Q: An aspartate in a short loop between helices stands out on this target, a bacterial ankyrin repeat domain-containing protein. The binder is an antibody Fv.

Target sequence, possibly a single domain: MGKKKKNLPKNFDELINVGDISALKEVFTRCELDARGGSSKSTALCFYQVPNELVRWLVEQGADINARDNYRKTPLHKHAMSWCGNTELLLDLVQM

Starting binder: VH: QVQLQESGAELVRPGASVKLSCKASGYTSTSNAINWVKQRPGQGLEWIGNINLENGVTNYNQKFKDKATLTVDKSSNTAYIQLSSPTSEDSAVYYCTRSHDLVYYWGQGTTLTVSA VL: DIQLTQSPALMSASPGEKVTMTCSASSSDIPIYWYQQKPRSSPKPWIYLTSKLASGVPARFSGSGSGTSYSLTISSMEAEDAATYYCQQRPSYPYTFGGGTKLELK

Predicted starting complex, target first:
Amino acid sequence: MGKKKKNLPKNFDELINVGDISALKEVFTRCELDARGGSSKSTALCFYQVPNELVRWLVEQGADINARDNYRKTPLHKHAMSWCGNTELLLDLVQM
Amino acid sequence: QVQLQESGAELVRPGASVKLSCKASGYTSTSNAINWVKQRPGQGLEWIGNINLENGVTNYNQKFKDKATLTVDKSSNTAYIQLSSPTSEDSAVYYCTRSHDLVYYWGQGTTLTVSA
Amino acid sequence: DIQLTQSPALMSASPGEKVTMTCSASSSDIPIYWYQQKPRSSPKPWIYLTSKLASGVPARFSGSGSGTSYSLTISSMEAEDAATYYCQQRPSYPYTFGGGTKLELK
């Protein structure tokens, strides 16, 4: 197996939105924890629909909870702007 | 543990719409995919698509896009597959699957027979 | 689409024999999953992430592979190992399966 990829797979949005937790974790057997995708060059934590279980798992594995997308937004910034699903979890994790 | 209970065997005439169910229980999260897999006798396994039990978002294998419609009833934690205009080629065992810890668990399967 | 080709389609082994079956992928370095299926039963998870045994799988089973070539090996055949084995790739859509290897007891 070569070096882990820096880019998320092109179907990452679809995996996120359907919430297949095992499939999402499988991505990170081939991709770096901070791999980026989408038009904003976002890490997985920046995706609005990211399941809470994946967020906890990525942070436990050492993912950078403060990594910024192309618009310099952290995961907390992006989720708080829309007041969507993961804002409360990200607040808890950042304050630790 | 993850448990998947599928509906019972079905015998239908060609063209009669059919809807199979998969009820999930045990370990449950708010964002969970149910995958559907078709197995024809002697022809192995084909992935049909998946659906989010919470919000109904779907992904389809292009091969099945015009044949299968996936839906959910969130209140009963049940996923459904509806097959439009069944033909003998749709006769198969239909499985639902759900993952836990990188392992996919399978329901017992529903046998659909489409008879002339 | 990532295509998986299993070989052989059918094989026989006597108790105690080493068994090796293969799964060839059209794309390199993908995670491969194996399932065991017996007649009138649903497939059971057997090997995940190419080489890790699912819970309850006997230690005589192993999985390996890299690039486009993957294998399932039974170090010493037992009667209960007679089954059909399928490989699968995910998470690339569409998820795809190999055609299966039917392993019979000789």
């Amino acid at each position: 197996m070569g070096k882990k990829k820096k880019n998320l797979p092109k179907n990452f949005d679809e995996l996120i939105n359907v919430g297949d937790i095992s499939a999402l974790k499988e991505v990170f057997t081939r991709c770096e924890l901070d791999a980026r995708g989408g038009s904003s060059k976002s890490t997985a934590l920046c995706f609005y629909q990211v399941p809470n279980e994946l967020v906890r798992w990525l942070v436990e594995q050492g993912a950078d909870i403060n990594a910024r997308d192309n618009y310099r937004k952290t995961p907390l910034h992006k989720h708080a702007m829309s007041w969507c699903g993961n804002t409360e979890l990200l607040l808890d994790l950042v304050q630790m | 543990q993850v448990q998947l209970q599928e509906s019972g065997a079905e015998l239908v005439r060609p063209g009669a719409s059919v809807k199979l169910s998969c009820k999930a229980s045990g370990y449950t999260s708010t964002s969970n995919a149910i995958n559907w897999v078709k197995q024809r006798p002697g022809q192995g396994l084909e992935w049909i698509g998946n659906i989010n039990l919470e919000n109904g978002v779907t992904n389809y294998n292009q091969k099945f896009k015009d044949k299968a419609t996936l839906t959910v009833d969130k209140s009963s934690n049940t996923a459904y597959i509806q097959l439009s205009s069944p033909t003998s080629e749709d006769s198969a065992v239909y499985y639902c699957t759900r993952s836990h810890d990188l392992v996919y668990y399978w329901g017992q399967g529903t046998t659909l027979t489409v008879s002339a | 689409d990532i295509q998986l080709t299993q070989s052989p389609a059918l094989m026989s082994a006597s108790p105690g024999e080493k068994v090796t079956m293969t799964c060839s992928a059209s794309s390199s370095d993908i995670p491969i999953y194996w399932y065991q299926q017996k007649p009138r039963s649903s497939p059971k998870p057997w090997i995940y992430l190419t080489s890790k045994l699912a819970s309850g799988v006997p230690a005589r089973f192993s999985g390996s592979g890299s690039g486009t070539s993957y294998s399932l090996t039974i170090s010493s055949m037992e009667a209960e190992d007679a089954a059909t084995y399928y490989c699968q790739q995910r998470p690339s859509y569409p998820y795809t399966f190999g055609g299966g290897t039917k392993l019979e007891l000789k």

How do they meet?

A: That aspartate, Asp20, accepts hydrogen bonds from H:Tyr104 and L:Tyr95. The heavy chain also covers Asn17, Val18 and Ser22, while the light chain lies against Leu15, Glu26 and Arg30. The prefixes H: and L: mark the binder's heavy and light chains, each numbered sequentially, and unprefixed residues are the target's. All structures and binding effects here are computed predictions, not experimental measurements. Each candidate is compared with the reference, the best design so far.

Q: What does H:S29N + H:V103L do?

A: Predicted binding is essentially unchanged, so the starting design remains the reference. In CDR-H1, H:Asn29 only grazes Glu53, as the serine does, and in CDR-H3, H:Leu103 is as peripheral to Ser22 as the valine.

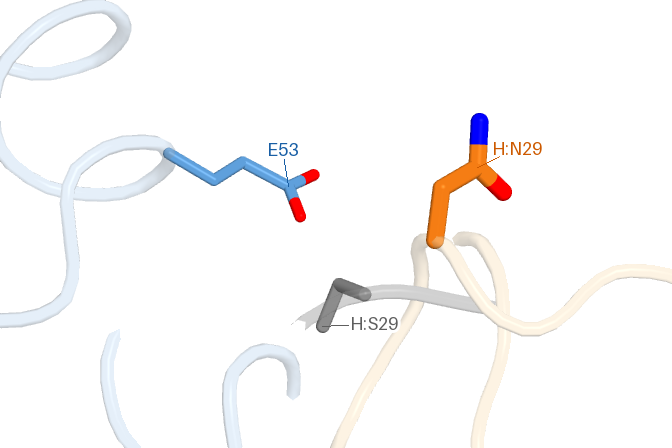
H:S29N is shown near Glu53, with the old side chain gray, the new one orange and the target residue blue. Only one of the repeated predictions is pictured each time, with dashes for its possible hydrogen bonds; the description keeps to bonds found in a majority of the models.

Q: And H:Y27L + H:Y104F?

A: This candidate is far less likely to bind, by the model, and is set aside. No reliable pose emerges. In the reference, H:Tyr27 has no stable target contact, whereas H:Tyr104 in CDR-H3 bonds to Asp20 and rests on Ser22. Phenylalanine lacks the hydroxyl for that bond, a plausible cost, though H:Y27L could also disturb CDR-H1.

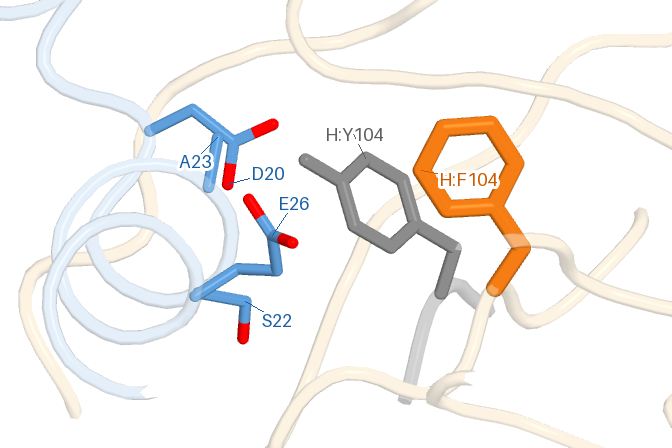
H:Y104F is shown with Asp20, Ser22, Ala23 and Glu26.

Q: How does H:N59S + L:Y33K fare?

A: It is predicted to strengthen binding and becomes the reference. In CDR-L1, L:Tyr33 hydrogen-bonds to Glu26 and lies against it. Lysine keeps the packing and forms a salt bridge, although L:Pro91 loses its own contact with Glu26. In CDR-H2, H:Asn59 and H:Ser59 both merely brush Glu14 and Val18. Pairing opposite charges is a reasonable explanation, but neither mutation is tested alone.

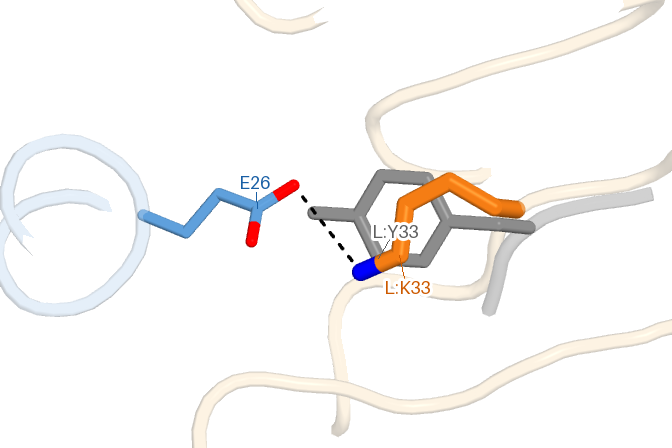
L:Y33K is shown beside Glu26.

Q: What about H:H100N + L:K33Y?

A: Predicted affinity falls sharply, and the reference keeps its lysine. The restored tyrosine hardly reaches Glu26, so the salt bridge is gone, and H:Asn100 in CDR-H3 loses the histidine's faint touch on Ser22. L:Pro91 shifts from Val27 to Glu26, and L:Leu49 picks up Thr29. The result fits a preference for positive charge beside Glu26, though H:H100N may contribute.

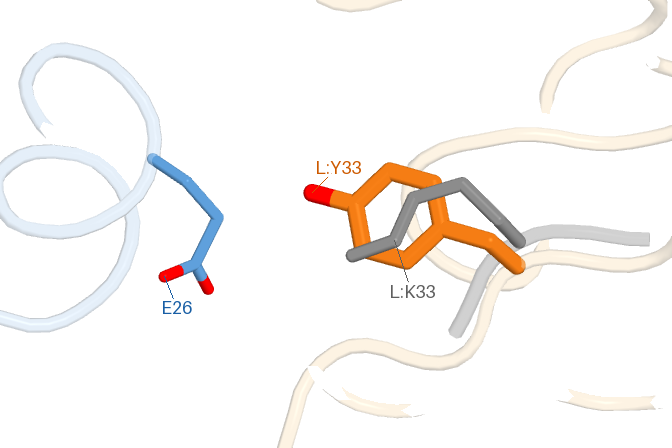
L:K33Y is shown beside Glu26.

Q: What follows from H:S99N + L:Y95F?

A: The pair is expected to reduce affinity greatly and is dropped. In CDR-H3, H:Ser99 hydrogen-bonds to Ser22, while asparagine leans on Ser22 and bonds to Asp20 instead. In CDR-L3, L:Phe95 loses the tyrosine's bond to Asp20 and only skims Leu15, Asp20 and Ala23. L:Pro91 regains Glu26. A new donor to Asp20 apparently does not make up for the bonds given up.

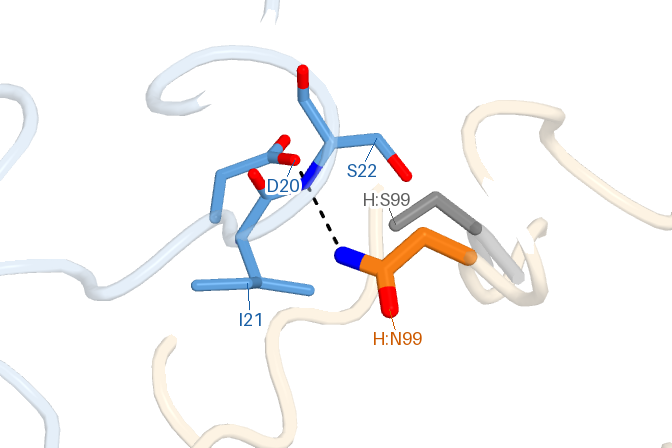
H:S99N is shown with Asp20, Ile21 and Ser22.

Q: How about H:V57T + L:P91I?

A: Predicted binding is reduced, so the reference stands. In CDR-H2, H:Thr57 keeps the valine's contact with Asn17 and adds Val18. In CDR-L3, L:Pro91 nestles against the nonpolar Leu15, Ala23 and Val27, but isoleucine lies against Arg30 instead. L:Lys33 also loses its packing with Glu26. These contacts do not settle which change does the harm.

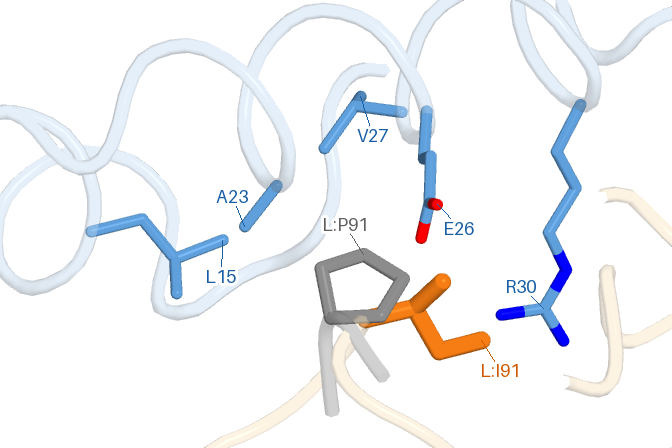
L:P91I is shown among Leu15, Ala23, Glu26, Val27 and Arg30.

Q: And H:D101P + L:P91E?

A: These mutations are predicted to weaken binding severely, and neither is kept. The model cannot place this candidate with confidence. In the reference, H:Asp101 only grazes Ser22, but proline could constrain the CDR-H3 backbone. Glutamate in place of L:Pro91 might bring negative charge too close to the nonpolar patch and Glu26.

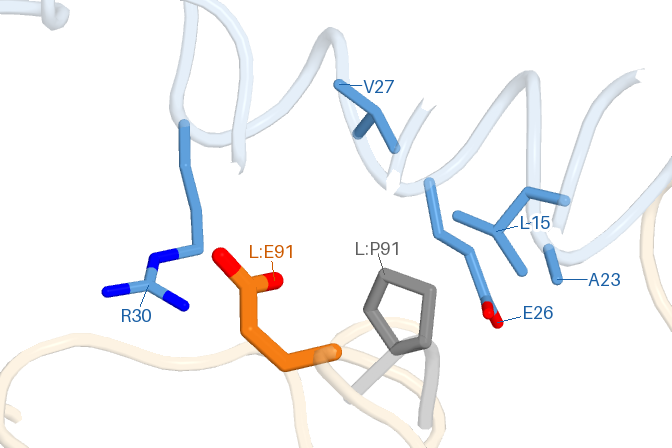
L:P91E is laid onto the reference pose, with Leu15, Ala23, Glu26, Val27 and Arg30.

Q: What happens with H:I51L + H:S99N?

A: Predicted affinity falls, leaving the reference in place. H:Leu51 in CDR-H2, like the isoleucine, scarcely meets Val18. H:Asn99 keeps the serine's hydrogen bond to Ser22, packs against that residue and adds a bond to Asp20. The contacts look richer, so they do not explain the decline.

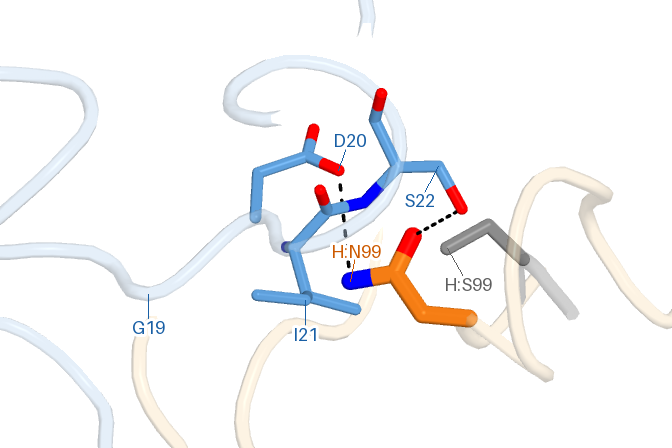
H:S99N is shown with Gly19, Asp20, Ile21 and Ser22.

Q: How does H:S99I + H:Y104R compare?

A: By the model, it is much less likely to bind, and it is discarded. There is no dependable pose to inspect. Isoleucine cannot reproduce the side-chain bond from H:Ser99 to Ser22. Arginine could in principle pair with Asp20, but its reach and shape differ from those of H:Tyr104, so opposite charge may be a poor substitute for a well-placed hydroxyl.

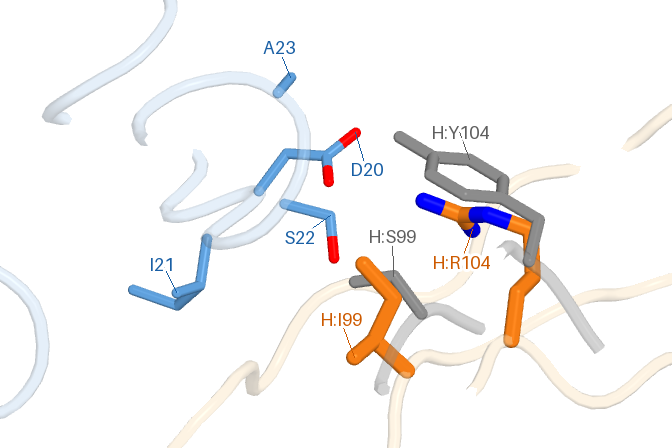
H:S99I + H:Y104R is laid onto the reference pose, with Asp20, Ile21, Ser22 and Ala23.

Q: What of H:S99N + L:Y93G?

A: Predicted binding is greatly reduced, and the reference holds. The pose is too uncertain to read new contacts. In the reference, L:Tyr93 of CDR-L3 covers Glu14 and Leu15, and glycine would remove that ring and might loosen the loop. The serine that bonds to Ser22 is replaced too, so the effects cannot be separated.

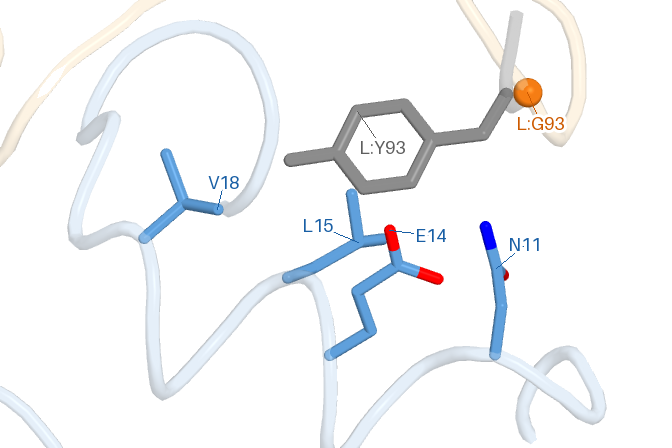
L:Y93G is shown with Asn11, Glu14, Leu15 and Val18.

Q: And L:R90I + L:P91R?

A: This pair is expected to enhance affinity, and the candidate becomes the reference. In CDR-L3, the salt bridge from L:Arg90 to Glu26 gives way to isoleucine packing against Ser22, Ala23 and Glu26. L:Arg91 leaves the proline's nonpolar patch and lies along Arg30, despite their like charges. L:Leu49 gains contact with Glu26 and Thr29, as does H:Tyr104 with Ser22, while L:Lys33 loses packing on Glu26 but keeps its salt bridge. With lysine already pairing that charge, a snug fit along the helix may be worth more than L:Arg90, though the credit belongs to the pair.

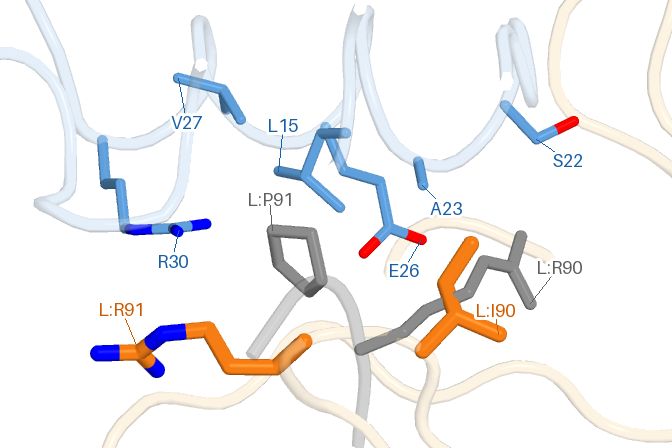
L:R90I + L:P91R is shown with Leu15, Ser22, Ala23, Glu26, Val27 and Arg30.

Q: What does H:S29Y + H:N50R do?

A: Predicted affinity falls steeply, and neither mutation carries forward. No trustworthy pose results. In the reference, H:Ser29 is at the fringe near Glu53, while H:Asn50 of CDR-H2 sits against Val18. A long, charged arginine may fit badly by that small nonpolar side chain, although the tyrosine's bulk could matter too.

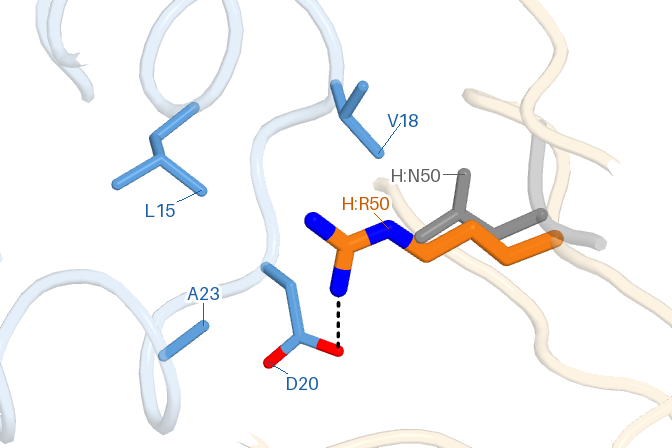
H:N50R is shown with Leu15, Val18, Asp20 and Ala23.

Q: How about L:R91L + L:Y95L?

A: It is predicted to weaken binding substantially, so the reference stays. L:Leu91 still lies against Arg30, without the like-charge pairing, and the backbone of L:Asp29 gains a hydrogen bond to Arg30. However, L:Leu95 has no lasting target contact, whereas the tyrosine bonds to Asp20. That loss is the likelier cause, echoing the candidate with L:Y95F.

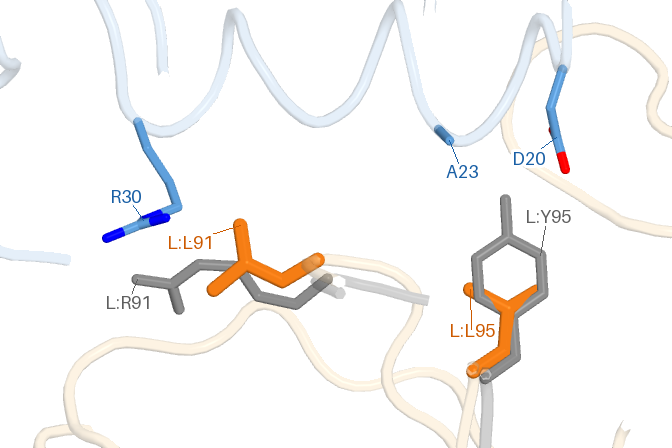
L:R91L + L:Y95L is shown with Asp20, Ala23 and Arg30.

Q: What comes of H:N35R + H:N52W?

A: The model makes this candidate far less likely to bind, and it is not retained. Its placement is unresolved. In the reference, H:Asn35 of CDR-H1 bonds to Asp20, and H:Asn52 of CDR-H2 bonds to the backbone of Asn17 and Val18 while resting on Val18. Much larger side chains probably cannot keep these close polar contacts.

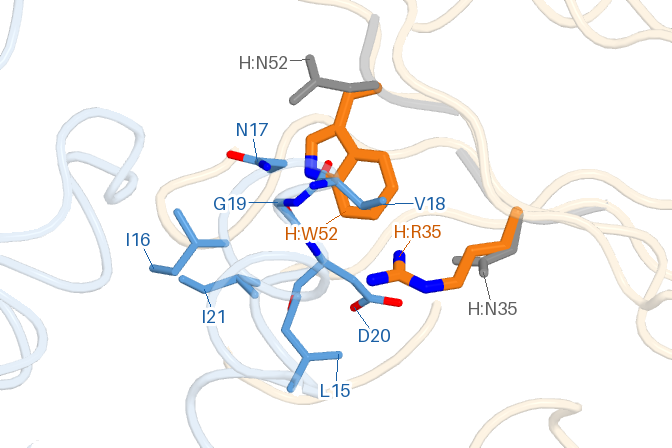
H:N35R + H:N52W is laid onto the reference pose, with target residues Leu15 through Ile21.

Q: And H:Y104F + L:I90M?

A: Predicted binding is sharply reduced, and the reference is retained. Again there is no convincing pose. Phenylalanine removes the hydroxyl that H:Tyr104 offers Asp20, and flexible methionine may fit Ser22, Ala23 and Glu26 less neatly than L:Ile90. Every candidate replacing H:Tyr104 does far worse, which implicates it, although another mutation is always present.

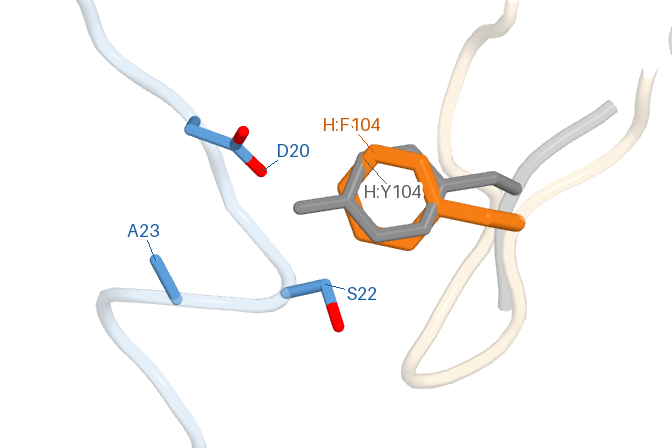
H:Y104F is shown with Asp20, Ser22 and Ala23.

Q: Which design is best overall?

A: The one carrying H:N59S + L:Y33K + L:R90I + L:P91R. Its predicted binding is much improved over the start, and its interface is modelled with moderate confidence. In this complex, H:Ser59 hydrogen-bonds to Glu14, and H:Asp101 forms a salt bridge with Lys25, though it also sits near the like-charged Glu53.

Its sequence: VH: QVQLQESGAELVRPGASVKLSCKASGYTSTSNAINWVKQRPGQGLEWIGNINLENGVTSYNQKFKDKATLTVDKSSNTAYIQLSSPTSEDSAVYYCTRSHDLVYYWGQGTTLTVSA VL: DIQLTQSPALMSASPGEKVTMTCSASSSDIPIKWYQQKPRSSPKPWIYLTSKLASGVPARFSGSGSGTSYSLTISSMEAEDAATYYCQQIRSYPYTFGGGTKLELK

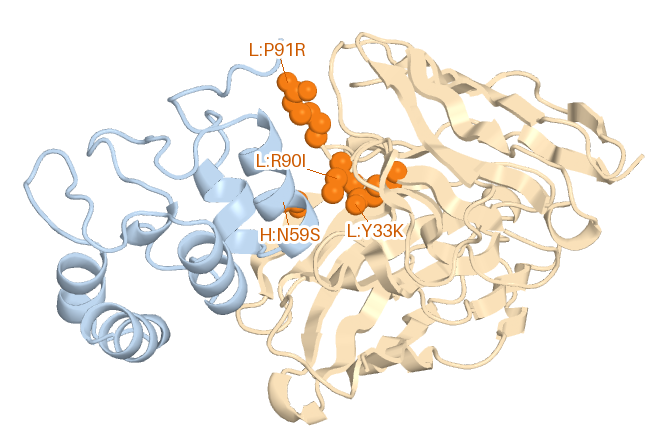
The whole final complex shows the target in pale blue and the binder in pale orange, with side chains that differ from the start as orange spheres.

Q: What does this target want from a binder?

A: Because the mutations come in pairs, preferences at single positions are inferences. Around Asp20, the predictions favor neutral hydrogen-bond donors: H:Tyr104 and L:Tyr95, supported by the smaller H:Asn35 and H:Ser99. They favor compact H:Asn50 and H:Asn52 by Val18, and the ring of L:Tyr93 over Glu14 and Leu15. Along the helix bearing Glu26, they favor a positive L:Lys33 for the salt bridge and a branched, nonpolar L:Ile90 for packing, together with L:Arg91.

The predictions argue against stripping the tyrosine hydroxyls aimed at Asp20, enlarging H:Ser99, or crowding the stretch from Asn17 to Asp20 with arginine or tryptophan.